The surface this binder covers on its target, a DUF4128 domain-containing protein, is made of several β-strands and the loops beside them. It offers backbone groups for hydrogen bonding, along with a mixture of nonpolar and polar side chains.

The target sequence is: MIPDIASAMAARLGNWADASNITVAWENIEFTPPATGIYLAVHDMPATPRTLDLGLNCRVYSGVYQINIVSPAGTGRTDAVALARQVAALFPEGQEIAGDGFTCWLTSAPAIFRGIPTDVSYSIPVSLNYRADIIN

The starting design, a minibinder of 85 residues, is: HHLELDSDLDREFPSPEARLRDIERQLEDQGLDATLLEGEDANGKDAYMYQARFRDDPSVVVYLNVTFNDEHPGRLSELIYKPSN

Predicted starting complex, target first:
Amino acid sequence: MIPDIASAMAARLGNWADASNITVAWENIEFTPPATGIYLAVHDMPATPRTLDLGLNCRVYSGVYQINIVSPAGTGRTDAVALARQVAALFPEGQEIAGDGFTCWLTSAPAIFRGIPTDVSYSIPVSLNYRADIIN
Amino acid sequence: HHLELDSDLDREFPSPEARLRDIERQLEDQGLDATLLEGEDANGKDAYMYQARFRDDPSVVVYLNVTFNDEHPGRLSELIYKPSN
């Protein structure tokens, strides 16, 4: 099987975002950025799968689920940083996340990066390193 | 568009900065312009990410996450990126 890790990550984020009234721009879904306020934008970056070299039929699926905290340009960084910390706290190192027929987990503590300004926005990347091992 | 980097975890450089320069050189050689972003994980460990864009199509963006080995600072702990769009 090929584990849909991005969907498992998205379900966890989406449940929290809905409860917190935070708008999420899901990958490859039509989205109009709000004129005001902060939203999240997600990107899945799956790495090349690996086969463990032990004679077992085990494939390792790993990658990065990136969540950008996007705020309007010129609105400071305090609220964006606070939200980045809340998002990171949702995915602590070692957290197991159930998917459809598999379990994945966070292989490292979430990382928060320096914000990226554009003419219209300020974006703080939060990266989540994930892994799932699939045995056939 | 496709990207393939030397991610050998046992290869040791004189410093993390030397390894970062080598990663930047590989990105440049493959036609990407990269910006280094510095960050920190929840344990206070330094984290590094490249946001890289293909020169022939800057709308194609690659993110690369780079971490270093705590016991051997000139070696990578992880280099994670999506190899193709």

Every structure here is computed, and every effect on binding comes from how a structure prediction model scores the interface, with nothing measured. Each step makes one or more substitutions in the best design so far, called the baseline, and is ranked against it.

What happens with isoleucine in place of Leu36, in the binder's first strand? The variant is far inferior by the score. Leu36 makes a backbone hydrogen bond to target Arg114, whereas Ile36 only grazes that residue, and binder Lys82 also loses contact with target Pro46. Isoleucine branches closer to the backbone than leucine does, which may disturb the local geometry enough to break the bond. The starting design remains the baseline.

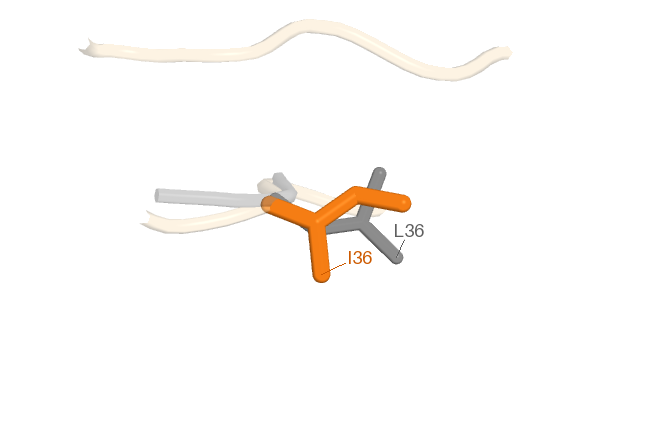
Isoleucine (orange) in place of binder Leu36 (gray), with no target residue (blue in other close-ups) near enough to be drawn. In every panel, a dashed line is a polar contact in that particular model; the discussion ignores those that don't recur across predictions.

How does aspartate in place of Asn65, in the binder's third strand, compare? The two are about level by the score, so Asn65 stays. Aspartate still rests against target Val64 but gives up the hydrogen bond to target Ser127. Elsewhere, hydrogen bonds to target Pro110 and Asn129 disappear, while binder Lys82 gains a salt bridge to target Glu27 and binder Ile80 reaches target Met45 and Ala47. The gains and losses may roughly cancel.

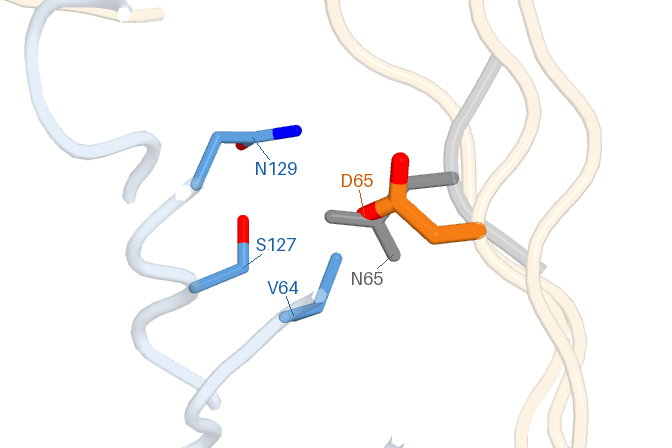
Aspartate in place of binder Asn65, with target Val64, Ser127 and Asn129.

What if the first strand takes tryptophan in place of Leu37 and lysine in place of Glu40? By the score this pair is far inferior, and neither is kept. Trp37 lies against target Ile116 as leucine does, and Lys40 retains the backbone pairing with target Ile112, but the neighboring Leu36 loses its hydrogen bond to target Arg114. Either the bulky ring or the reversed charge could be responsible.

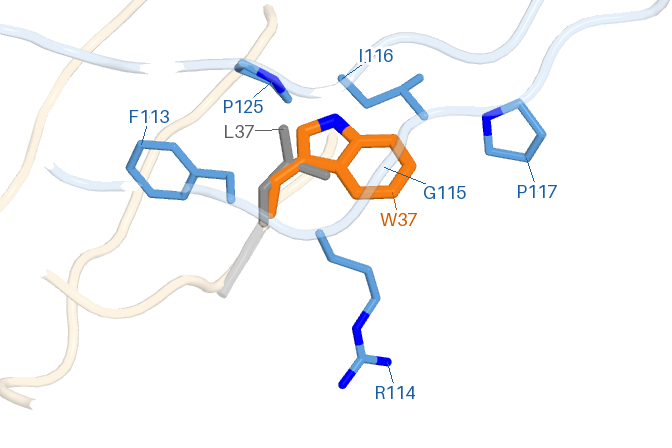
Tryptophan in place of binder Leu37, with target Phe113, Arg114, Gly115, Ile116, Pro117 and Pro125.

What comes of asparagine in place of Ile80, in the binder's fourth strand? It is superior by the score. Isoleucine sits against target Gly63, Val64 and Asn129. Asparagine keeps the first two contacts, touches target Met45 and hydrogen-bonds to its backbone, which a hydrocarbon side chain cannot do. Binder Glu78 switches its hydrogen bond from target Asn129 to Ser62, and binder Gln51 meets target Ile116, though the backbone bond to target Pro110 is lost. Satisfying a target backbone group plausibly explains the gain. Asn80 joins the baseline.

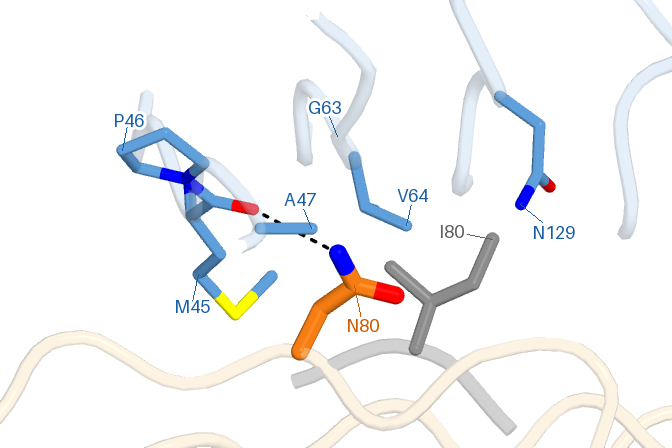
Asparagine in place of binder Ile80, with target Met45, Pro46, Ala47, Gly63, Val64 and Asn129.

How does the binder fare with leucine in place of Met49, in its second strand? The result is inferior by the score, and methionine stays. Leucine keeps the nonpolar contacts with target Phe113 and Pro125 and adds one with Gln66, while binder Ala42 regains its backbone bond to target Pro110. These contacts do not explain the decline.

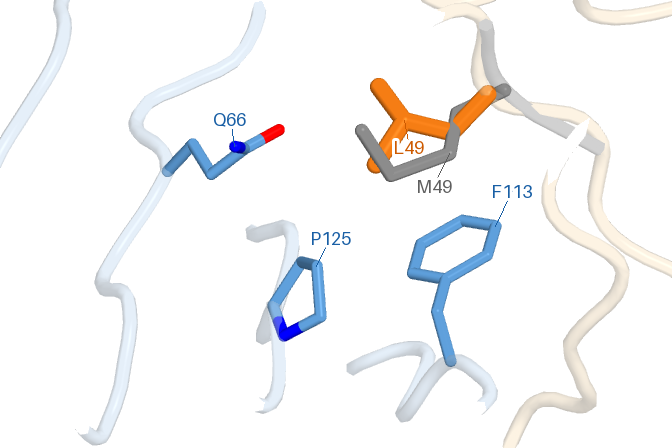
Leucine in place of binder Met49, with target Gln66, Phe113 and Pro125.

What does glutamate do in place of binder Asn80? It leaves the design far inferior by the score. Glutamate touches target Ala47, Gly63 and Val64, but both the contact with Met45 and the hydrogen bond to its backbone are gone. Asparagine's amide can donate a hydrogen bond, whereas glutamate is longer and its carboxylate only accepts them, so it probably brings an unsatisfied charge to this spot. Asn80 is retained.

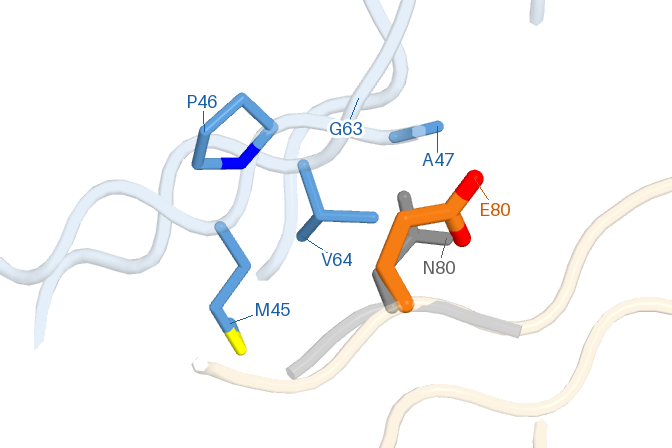
Glutamate in place of binder Asn80, with target Met45, Pro46, Ala47, Gly63 and Val64.

What follows from leucine in place of Ala47, in the binder's second strand, together with tyrosine in place of Asn65? The combination is far inferior by the score and is set aside. Leu47 still touches target Phe113, and Tyr65 spreads across target Val64, Phe113 and Ser127 while hydrogen-bonding to Asn129. Binder Tyr81 gains a backbone bond to target Pro46, but the first strand loses its pairing with target Ile112 and its contact with Ala109. Two larger side chains at Phe113 may wedge that strand away, although their separate effects are unknown.

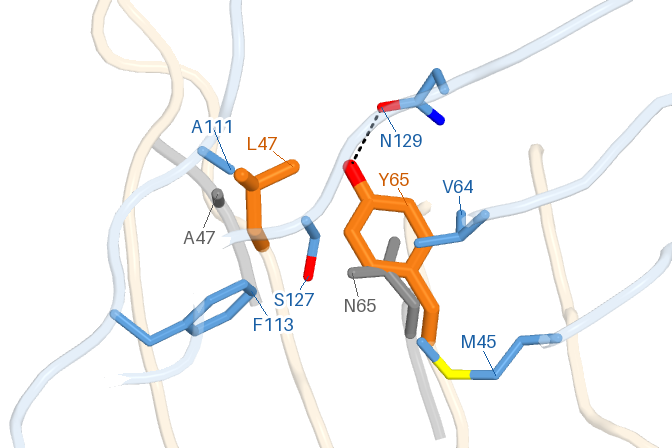
Tyrosine in place of binder Asn65 and leucine in place of binder Ala47, with target Met45, Val64, Ala111, Phe113, Ser127 and Asn129.

Where does valine in place of Leu64, in the binder's third strand, rank? By the score it is superior, and it enters the baseline. Leucine only brushes target Met45, and valine has no lasting contact with the target at all. The new contact is elsewhere, between binder Met49 and target Gln66. Valine generally suits β-strands, so the benefit may come indirectly through the binder's own sheet.

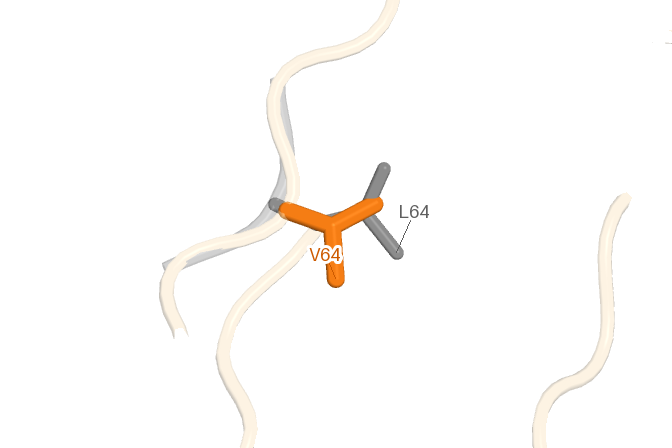
Valine in place of binder Leu64, with no target residue near enough to be drawn.

What about tyrosine in place of Asp41, in the binder's first strand, with phenylalanine in place of Met49? This variant is far inferior by the score. Tyr41 adds target Ala111 to the existing contact with Ala109, and Phe49 meets the same target residues as methionine: Gln66, Phe113 and Pro125. Hydrogen bonds to target Pro110 and Ser127 return, but binder Tyr63 loses its contact with target Gln66 and its hydrogen bond to Asn68. The new rings may shift how the sheet sits, though neither can be blamed alone. Both are dropped.

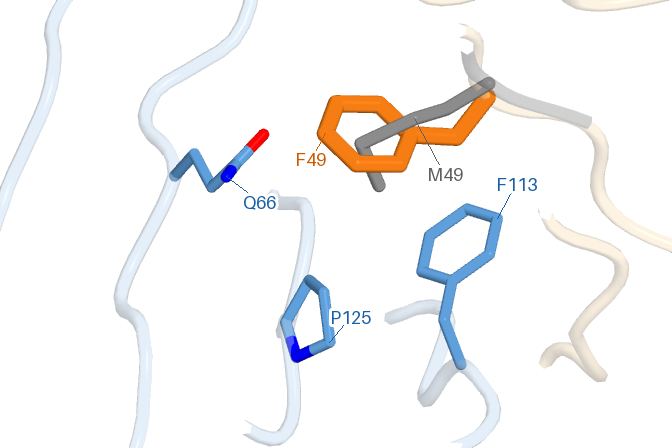
Phenylalanine in place of binder Met49, with target Gln66, Phe113 and Pro125.

How does leucine in place of Met49 compare now that the binder carries Val64? This step is roughly even by the score, and Met49 remains. Both side chains touch target Gln66, Phe113 and Pro125, and in the variant binder Leu37 also reaches Phe113. The earlier cost of leucine therefore seems to depend on the surrounding binder residues.

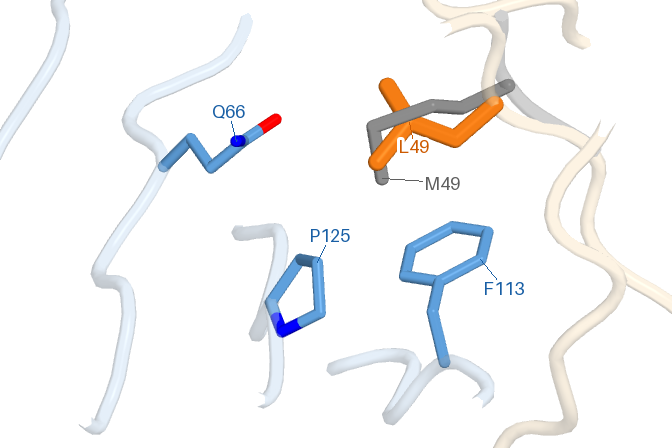
Leucine in place of binder Met49, beside target Gln66, Phe113 and Pro125.

What results when the first strand has aspartate in place of Glu40 and proline in place of Asp41? The score puts the pair far inferior to the baseline, which stands. Asp40 preserves the backbone pairing with target Ile112, but Pro41 loses aspartate's contact with target Ala109, and binder Met49 parts from target Gln66. Proline restricts the backbone and lacks an amide hydrogen, so it may distort the strand, but the shorter side chain at position 40 could also contribute.

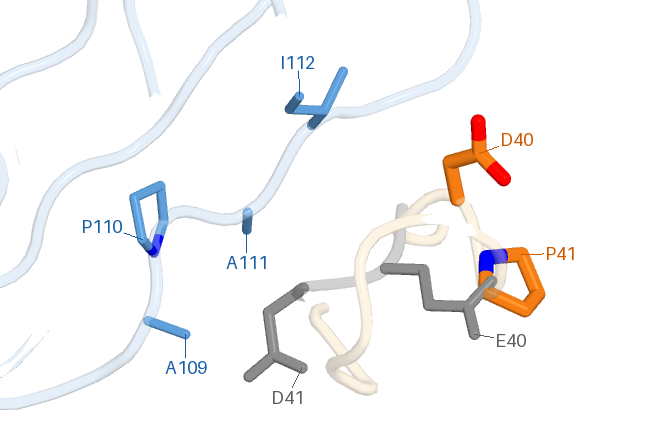
Aspartate and proline in place of binder Glu40 and Asp41, with target Ala109, Pro110, Ala111 and Ile112.

What is the effect of valine in place of Ser84, in the binder's fourth strand? The score is essentially unchanged. Neither residue holds a steady contact with the target, which fits that outcome. The baseline keeps serine at this step.

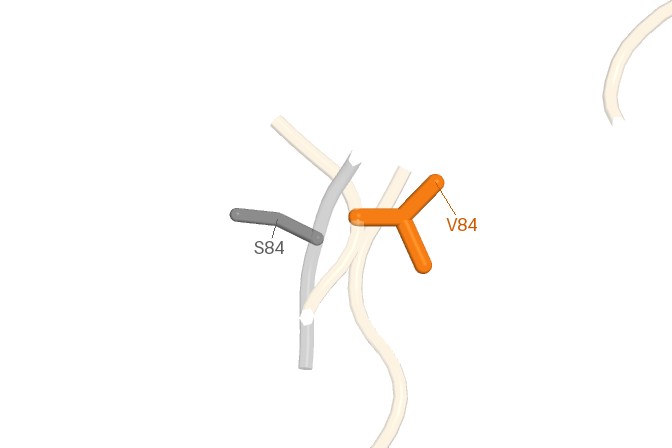
Valine in place of binder Ser84, with no target residue near enough to be drawn.

And arginine in place of Lys82, in the same strand? It is comparable by the score, so lysine stays. Arginine preserves the salt bridge with target Glu27 and adds a hydrogen bond to the backbone of target Asp44. The positive charge they share may be what counts here, since the extra bond brings no clear predicted benefit.

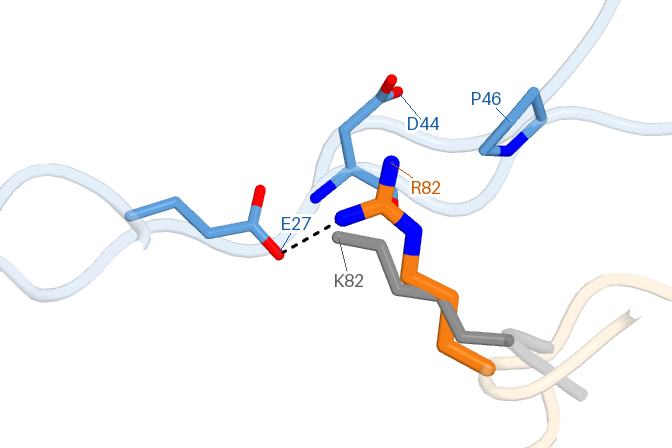
Arginine in place of binder Lys82, with target Glu27, Asp44 and Pro46.

How does tryptophan perform in place of binder Asn80? It is far inferior by the score and is not carried forward. The ring lies against target Ala47, Gly63 and Val64 without bonding to the Met45 backbone. Binder Glu78 also loses its hydrogen bond to target Ser62, and binder Gln51 leaves target Ile116. Isoleucine, glutamate and tryptophan all lack the Met45 bond and all rank below asparagine, suggesting that this site favors a compact hydrogen-bond donor.

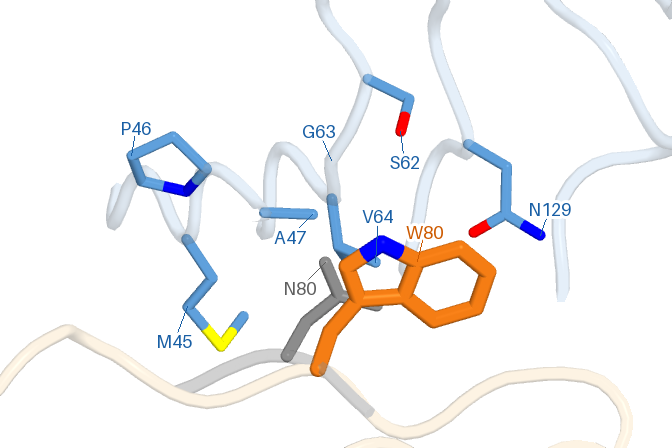
Tryptophan in place of binder Asn80, with target Met45, Pro46, Ala47, Ser62, Gly63, Val64 and Asn129.

What if the fourth strand receives isoleucine in place of Pro83 along with valine in place of Ser84? Together they are superior by the score, and both join the baseline. Position 83 has no stable target contact before or after, but Val84 now rests on target His43. Binder Lys82 gains contact with target Met45 and binder Glu78 bonds to the backbone of target Gly63, while binder Met49 leaves target Gln66. Since Val84 alone makes little difference, replacing the proline may let the strand settle against the target. Ile83 is not tested alone, so valine's share is uncertain.

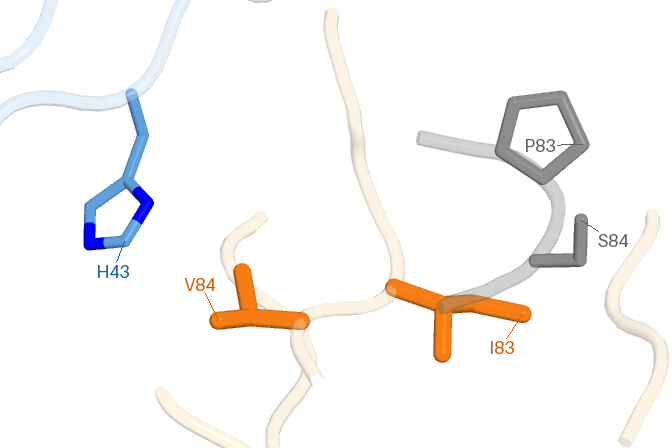
Valine in place of binder Ser84 and isoleucine in place of binder Pro83, with target His43 and the old binder laid onto the new pose.

What does aspartate in place of the binder's Ala47 bring? By the score the design is far inferior, so alanine stays. Alanine's methyl group sits against target Phe113, whereas aspartate finds no steady partner and the binder adopts a different pose. A charged group is probably too costly to bury against that aromatic ring.

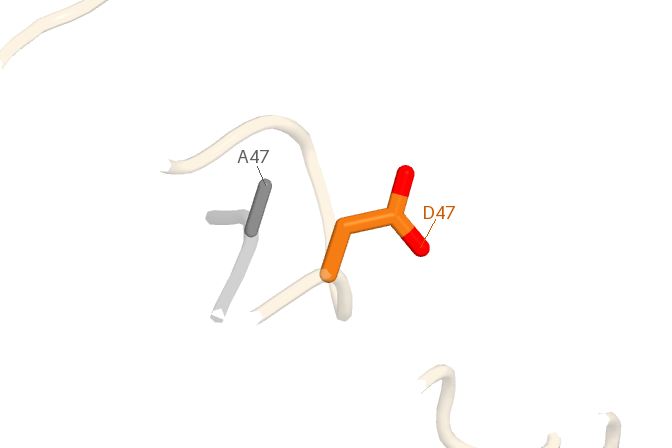
Aspartate in place of binder Ala47, with the old binder laid onto the new pose and no target residue near enough to be drawn.

How does aspartate in place of binder Glu40 do on its own? It is inferior by the score, and glutamate is kept. The backbone pairing with target Ile112 survives, while binder Asn65 gains a hydrogen bond to target Gln66 and binder Asn80 no longer nestles against target Met45. The local contacts offer no explanation, though aspartate's generally poorer fit to β-strands may play a part.

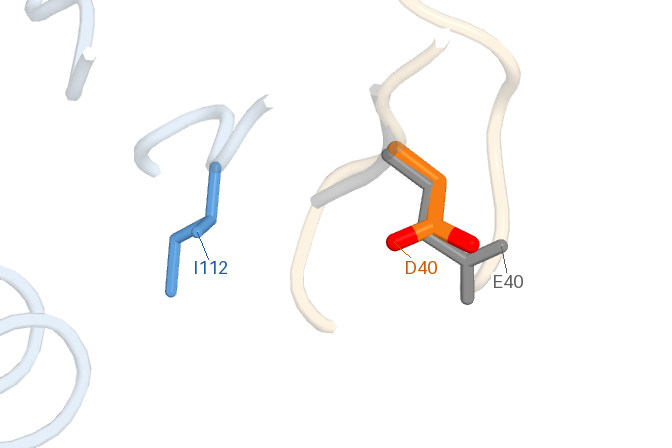
Aspartate in place of binder Glu40, with target Ile112.

The best design overall carries asparagine in place of Ile80, valine in place of Leu64, isoleucine in place of Pro83 and valine in place of Ser84. It is far superior to the start by the score, and its interface is predicted with confidence.

Its sequence is: HHLELDSDLDREFPSPEARLRDIERQLEDQGLDATLLEGEDANGKDAYMYQARFRDDPSVVVYVNVTFNDEHPGRLSELNYKIVN

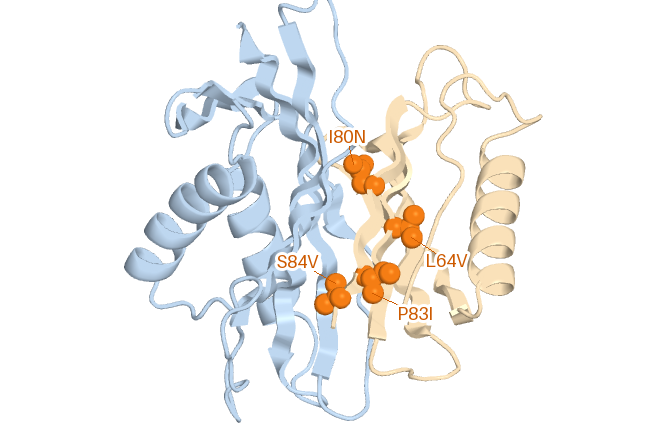
The whole final complex, with the target pale blue, the binder pale orange and the side chains that differ from the start as orange spheres.

Against this target, the predictions favor a binder whose first strand pairs with the target backbone, through binder Glu38 to target Arg114 and binder Glu40 to target Ile112, supported by the backbone bond from Leu36. They prefer leucine to isoleucine at position 36 and glutamate to aspartate at position 40. Nonpolar side chains of modest size cover the adjoining patch, with binder Leu37 on target Ile116, binder Ala47 on target Phe113, and binder Met49 on target Phe113 and Pro125.

Across the rest of the sheet, the favored contacts are largely polar. Binder position 80 does best with a short amide that bonds to the target's Met45 backbone, and position 82 accepts either lysine or arginine opposite target Glu27. Binder Tyr63, Asn65 and Glu78 supply hydrogen bonds to target Asn68, Ser127 and Ser62, respectively. Strand-friendly residues are favored at binder position 64 and at 83 and 84 together, although only Val84 stays in touch with the target.

The predictions argue against aspartate at binder position 47 and against glutamate or tryptophan at 80. They also disfavor every tested pair that brings an aromatic ring or a proline into the first three strands, even where the larger side chains touch more of the target.